Interviewer: The starting design is an 88-residue minibinder: SKELIRLVATLSADDPVEKIISDVRELEKYRGELSDMLQFQLDPLVFFAEEIEKNAGDPKKAKIFEKKLRFNFKGFIIYFNSEVAEAQ

Its target is a GatB/YqeY domain-containing protein from the Terrabacteria group: MVTQSLRDTLTADMKQAMRDRDNETRDTIRFLLSAVKSAEIDKREPLTGDEETALLRSQAKQRRDSIEQFRAGQRDDLADREAAQLAVLERYLPQQMSDEELAGFVAQGIAEAGATSPKEMGKVMGLLTRRSEGRVDGGRLSASVRSALAGDTSG

Modelled complex:
Amino acid sequence: MVTQSLRDTLTADMKQAMRDRDNETRDTIRFLLSAVKSAEIDKREPLTGDEETALLRSQAKQRRDSIEQFRAGQRDDLADREAAQLAVLERYLPQQMSDEELAGFVAQGIAEAGATSPKEMGKVMGLLTRRSEGRVDGGRLSASVRSALAGDTSG
Amino acid sequence: SKELIRLVATLSADDPVEKIISDVRELEKYRGELSDMLQFQLDPLVFFAEEIEKNAGDPKKAKIFEKKLRFNFKGFIIYFNSEVAEAQ
Repeated sequence: MVTQSLRDTLTADMKQAMRDRDNETRDTIRFLLSAVKSAEIDKREPLTGDEETALLRSQAKQRRDSIEQFRAGQRDDLADREAAQLAVLERYLPQQMSDEELAGFVAQGIAEAGATSPKEMGKVMGLLTRRSEGRVDGGRLSASVRSALAGDTSG
Repeated sequence: SKELIRLVATLSADDPVEKIISDVRELEKYRGELSDMLQFQLDPLVFFAEEIEKNAGDPKKAKIFEKKLRFNFKGFIIYFNSEVAEAQ
């Protein structure tokens, strides 16, 4: 089976945005492809799929942070523009678990591993990290697991 | 313009923050020559440059905005260069 890279997917979607005359999507994807190319030049090697995803995640985090700063500075015009680009970018990232999804994910993993105490955290983390498929930050996951194993599941 | 292309060729996100702030001010003089997307990208640069100067008395806060300025400055340079390459 041939797995299409994130770069190939972005390229195909940029072409579709051009056909649809969707300038916002086209320009956002064009930026992302340029950022990937720049990172590959700096590395002198192609990015791995994980590195491509990490680049997009960093772009998304920066845009979320900027939106907060723009709104705090009374620049909703800048915030709204950034949010539109962020929405395009987020199409290519795994959707992160909500707090409620995370709590359920952790509770199910603890039950499945048979873990009853914080001493068994490594067992639970090994199981859940593999299953999360990038849908939750490792620090966030470990904090939730630690809290649940200590008997605090209210989150 | 050739002046704008020459200016952008001298830019680096690794320069001292004072130079980056000065470069952002210089770029503002060329705003009318920038594409809509580049004008959108210039606006955050101006905002963060101003926040750094407003927070000169709070080094921790100023450093946070400096990191945002550098990240966005690199993005501006990348996108500008992609537009120049495509136009040729």

How does the design sit on it?

Designer: All structures and binding outcomes here are computed by a model, not measured. The binder lays its third and fourth helices against a mostly helical surface. From helix 3, Met37, Phe40, Pro44, Phe47 and Phe48 cover a patch that includes the target's Gln69, Phe70, Arg81 and Gln85. From helix 4, Phe71 meets target Gln59 and Gln62, while Ile78 and Tyr79 lie along the target helix bearing Phe31 and Ser34. Binder Asp43, Lys68, Lys74 and Glu86 form salt bridges with target Arg81, Asp65, Asp42 and Arg30, respectively.

Interviewer: Each variant is compared with the incumbent, the best design so far. What does F65L do?

Designer: Predicted affinity holds steady. Phe65, on binder helix 4, rests against target Gln69, and leucine does too, so the aromatic ring seems unnecessary for that contact. The starting design remains the incumbent.

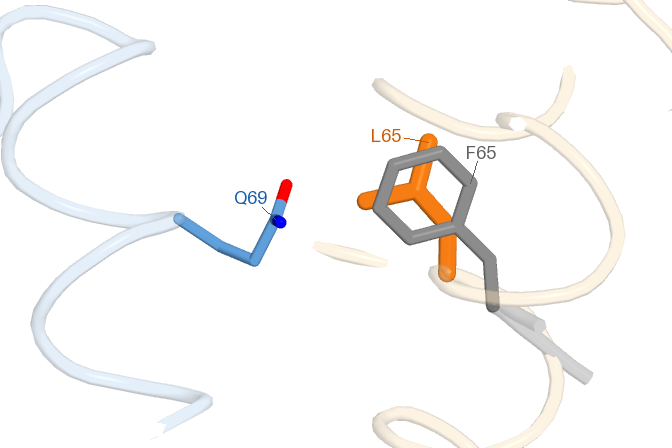
F65L beside target Gln69, with the old side chain in gray, the new one in orange and target residues in blue. Dashes in these pictures mark polar contacts in a single prediction; the text follows the consensus of the predictions, so the two can differ.

Interviewer: What about M37L?

Designer: The calculation has no preference, so methionine stays. On binder helix 3, the shorter, branched leucine still touches target Asp27 but no longer reaches Gln85, at no apparent net cost.

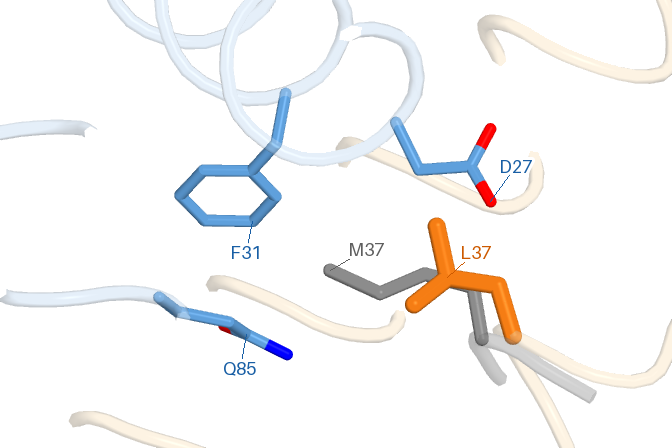
M37L with target Asp27, Phe31 and Gln85.

Interviewer: And F71Y?

Designer: It is expected to bind about equally well. Tyrosine keeps the contact with target Gln62 and forms a hydrogen bond to Gln59. That bond may only replace bonds both groups would otherwise make with water. The binder keeps Phe71.

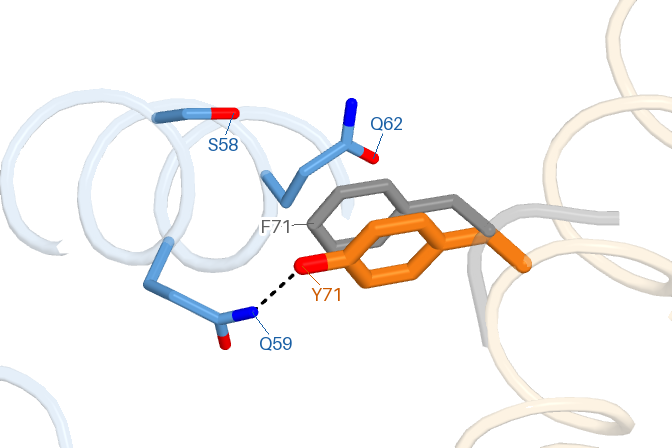
F71Y with target Ser58, Gln59 and Gln62.

Interviewer: How does K68S fare?

Designer: The modelled interface improves, and this variant becomes the incumbent. Lys68, on binder helix 4, pairs with target Asp65 and leans on Gln69. Serine gives up the salt bridge and hydrogen-bonds to Gln69. Elsewhere, binder Phe40 gains a backbone hydrogen bond with target Arg81 and binder Phe47 reaches target Leu78, while the bridge from binder Lys74 to target Asp42 is among the contacts lost. A short polar side chain may fit here more easily than a long, flexible one.

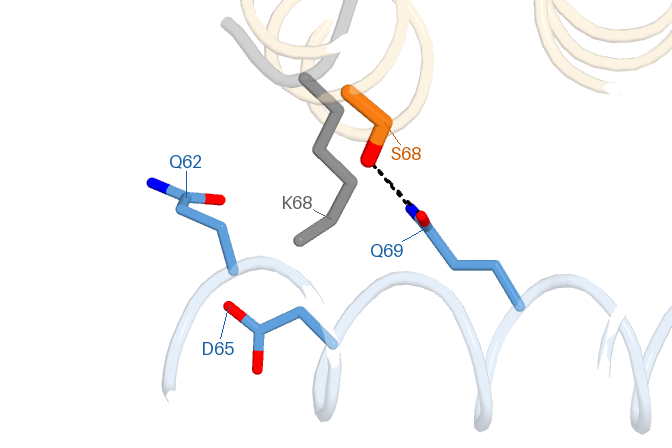
K68S with target Gln62, Asp65 and Gln69.

Interviewer: What happens with P44K?

Designer: Predicted affinity rises, and the change is carried forward alongside K68S. Proline touches target Phe70. Lysine keeps that contact and adds a salt bridge to target Glu82, despite coming near the like charge of Arg63. Target Arg81 also switches partners, from binder Asp43 to Asp36. The gain could come from reaching Glu82 with a polar group, from ridding helix 3 of a proline, which cannot donate a backbone hydrogen bond, or from both.

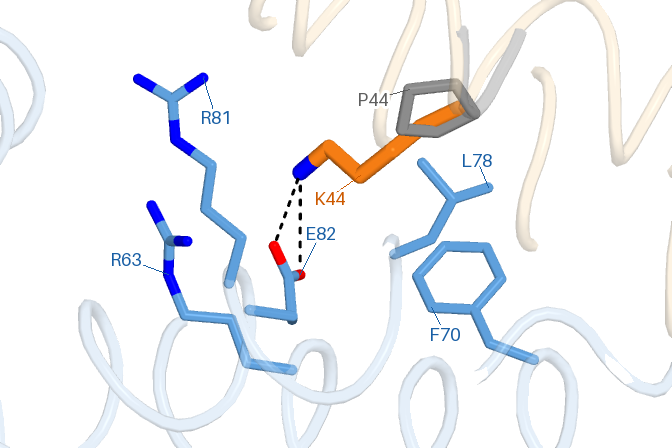
P44K with target Arg63, Phe70, Leu78, Arg81 and Glu82.

Interviewer: What does I78S do?

Designer: It leaves predicted binding about where it is, and is not kept. Ile78, on binder helix 4, spans target Ser34 and Ser38, whereas serine reaches only Ser34. The bridge between binder Lys74 and target Asp42 returns, perhaps offsetting the lost contact.

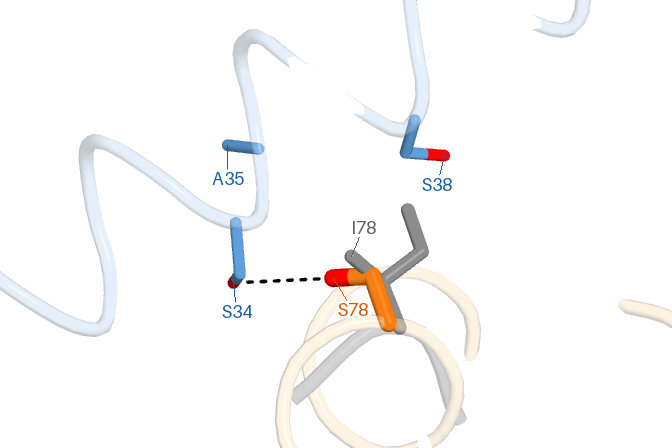
I78S with target Ser34, Ala35 and Ser38.

Interviewer: And K44Q?

Designer: The calculation rates it level with the incumbent, so lysine stays. Glutamine still lies against target Phe70, replaces the salt bridge to Glu82 with a hydrogen bond, and brings no charge near Arg63. This suggests that binder position 44 does not need a positive charge.

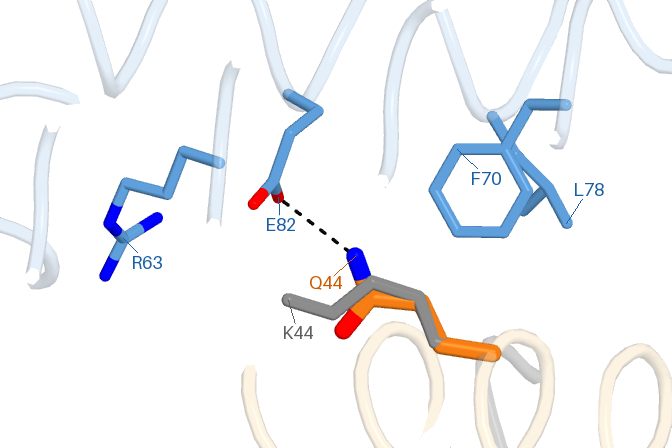
K44Q with target Arg63, Phe70, Leu78 and Glu82.

Interviewer: How about F47Y?

Designer: It is expected neither to help nor to hurt. Phe47, on binder helix 3, nestles among target Gln69, Phe70, Leu78 and the loop residues Gly73 and Arg75. Tyrosine keeps most of that, losing Gly73 and hydrogen-bonding to the backbone of Gln69. The site appears to accept either ring, and phenylalanine is retained.

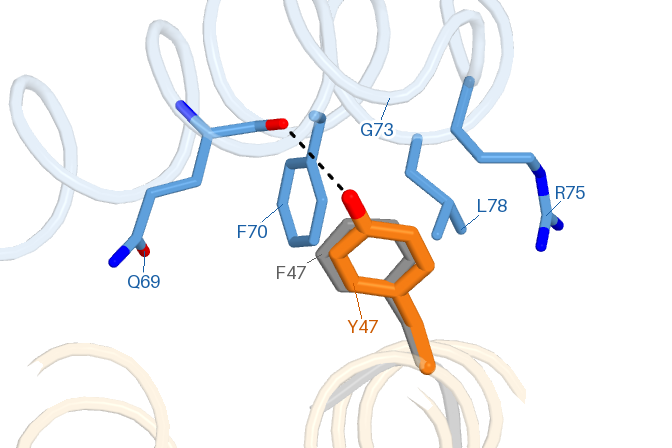
F47Y with target Gln69, Phe70, Gly73, Arg75 and Leu78.

Interviewer: What does F71Y do on the present incumbent?

Designer: Again, predicted affinity is essentially unchanged. This time the tyrosine touches only target Gln62, with neither phenylalanine's contact to Gln59 nor the earlier hydrogen bond. It offers no advantage with or without that bond, and is left out.

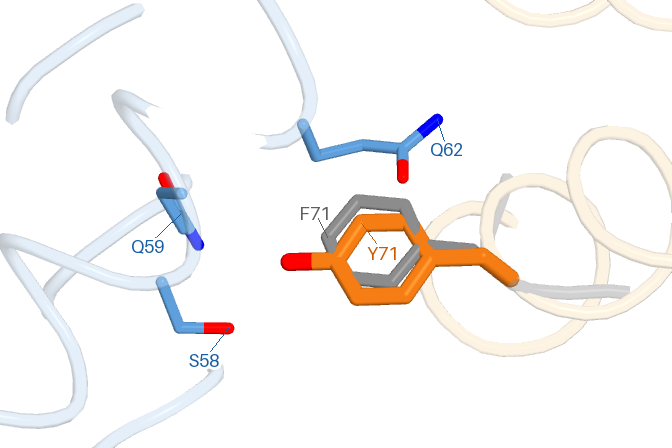
F71Y beside target Ser58, Gln59 and Gln62.

Interviewer: And F71W?

Designer: The modelled interface is no better or worse. Tryptophan lies against target Gln59 and Gln62, just as phenylalanine does. There seems to be room for the larger ring, but it finds no new partner, and the incumbent stands.

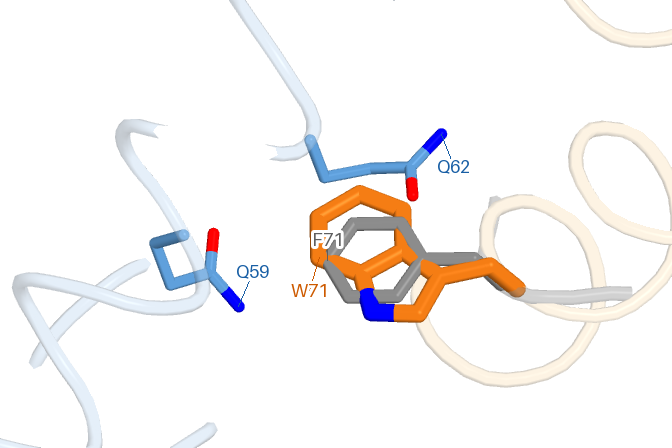
F71W with target Gln59 and Gln62.

Interviewer: How does M37L fare in this background?

Designer: It is neutral in the calculation here too. Leucine preserves methionine's contacts with target Asp27 and Phe31 and drops the one with Gln85, which again looks dispensable. The binder keeps Met37.

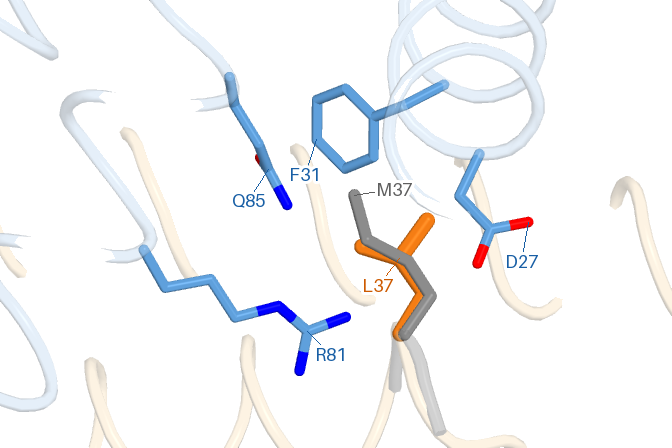
M37L with target Asp27, Phe31, Arg81 and Gln85.

Interviewer: What about F40Q?

Designer: This variant is expected to be a comparable binder, and is not adopted. Phe40, on binder helix 3, covers target Leu78, Arg81, Glu82 and Gln85. Glutamine touches Arg81 and hydrogen-bonds to Gln85, while the salt bridge to Arg81 passes from binder Asp36 back to Asp43. Polar contact may make up for the lost ring surface.

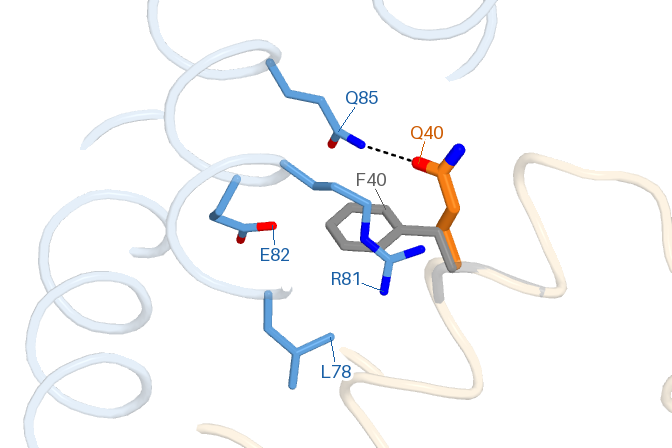
F40Q with target Leu78, Arg81, Glu82 and Gln85.

Interviewer: What comes of I78N?

Designer: Predicted binding stays much the same, so isoleucine remains. Asparagine keeps the contact with target Ser34 and turns the one with Ser38 into a hydrogen bond, and binder Lys74 again pairs with target Asp42. A surface lined with serines plausibly suits polar and nonpolar neighbours alike.

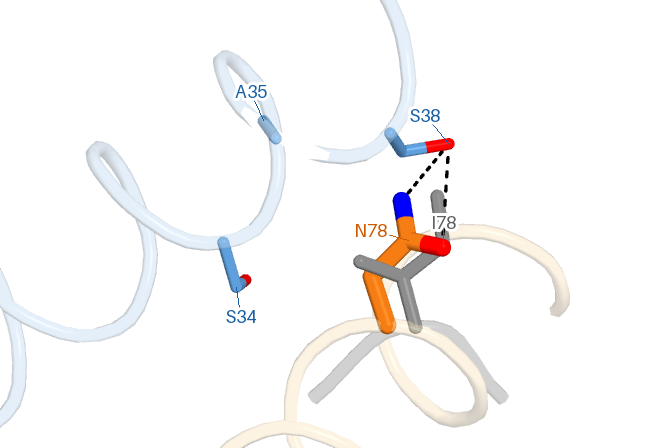
I78N with target Ser34, Ala35 and Ser38.

Interviewer: And Q41T?

Designer: The calculation does not separate it from the incumbent, which stays. Gln41, on binder helix 3, touches target Phe31, while the shorter threonine makes no consistent contact with the target. The glutamine's contact therefore probably contributes little.

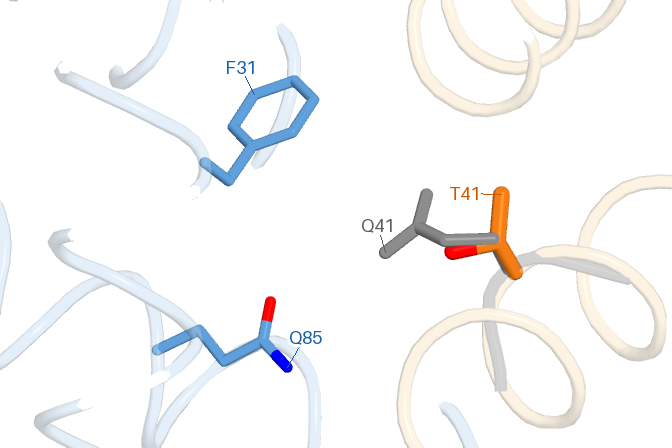
Q41T with target Phe31 and Gln85.

Interviewer: What does M37E do?

Designer: Predicted affinity shows no real shift. Glutamate loses methionine's contact with target Phe31, forms a salt bridge to Arg81 and hydrogen-bonds to Gln85, but it also puts a negative charge beside target Asp27. The gains and penalties may cancel, and the change is not carried forward.

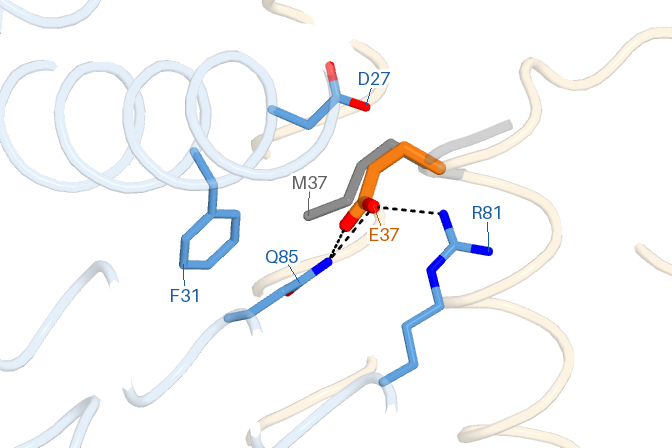
M37E with target Asp27, Phe31, Arg81 and Gln85.

Interviewer: How about K44W?

Designer: Predicted affinity falls sharply, and lysine stays. Tryptophan touches target Phe70, Leu78 and Glu82, but the salt bridge to Glu82 is gone, with no hydrogen bond in its place. Nearby, binder Phe40 loses target Glu82 and Gln85, and binder Met37 loses target Phe31. A likely reading is that the bulky ring disturbs its neighbours and covers an acidic group without giving it a polar partner.

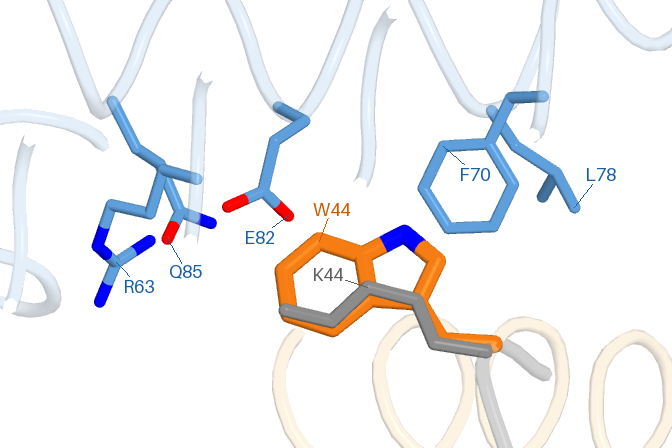
K44W with target Arg63, Phe70, Leu78, Glu82 and Gln85.

Interviewer: Which design ranks best overall?

Designer: K68S/P44K, which is expected to be a far stronger binder than the start and has a confidently predicted interface. Its sequence is: SKELIRLVATLSADDPVEKIISDVRELEKYRGELSDMLQFQLDKLVFFAEEIEKNAGDPKKAKIFEKSLRFNFKGFIIYFNSEVAEAQ

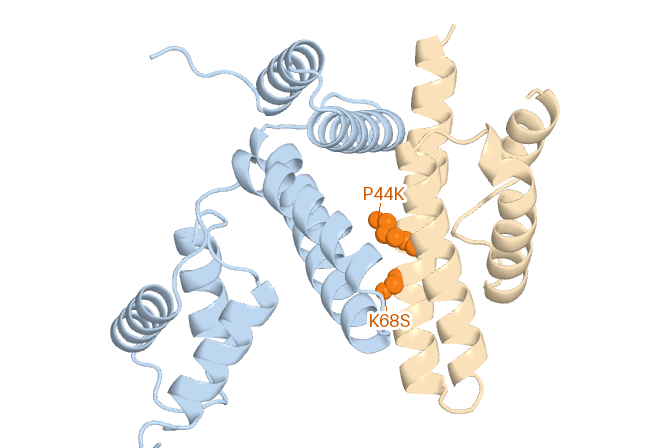
The whole complex, with the target in pale blue, the binder in pale orange and the side chains changed by K68S/P44K as orange spheres.

Interviewer: So what does this target want from a binder?

Designer: The predictions favor a long, flexible, polar side chain at binder position 44, able to lie along target Phe70 and bond to Glu82. Lysine and glutamine both serve. At binder position 68 they favor a small serine, hydrogen-bonded to target Gln69, over lysine and its salt bridge.

Around these, binder Phe47 and Phe40 cover the region of target Phe70, Leu78 and Arg81, and binder Phe71 meets target Gln62. In the binder, position 47 also accepts tyrosine, 40 accepts glutamine, and 71 accepts tyrosine or tryptophan, though no variant shows whether 47 or 71 needs a ring at all. Positions 37, 41 and 78 tolerate the substitutions tried. Binder Phe48, Tyr79 and Glu86 also make contacts, but their importance is untested.

Interviewer: And what should a design avoid?

Designer: The calculation disfavors proline and bulky tryptophan at binder position 44. It also gives little reason to add polar bonds for their own sake, since new ones at positions 37, 40, 47, 71 and 78 leave predicted affinity level. Each has to be weighed against the contacts it displaces and the charges around it.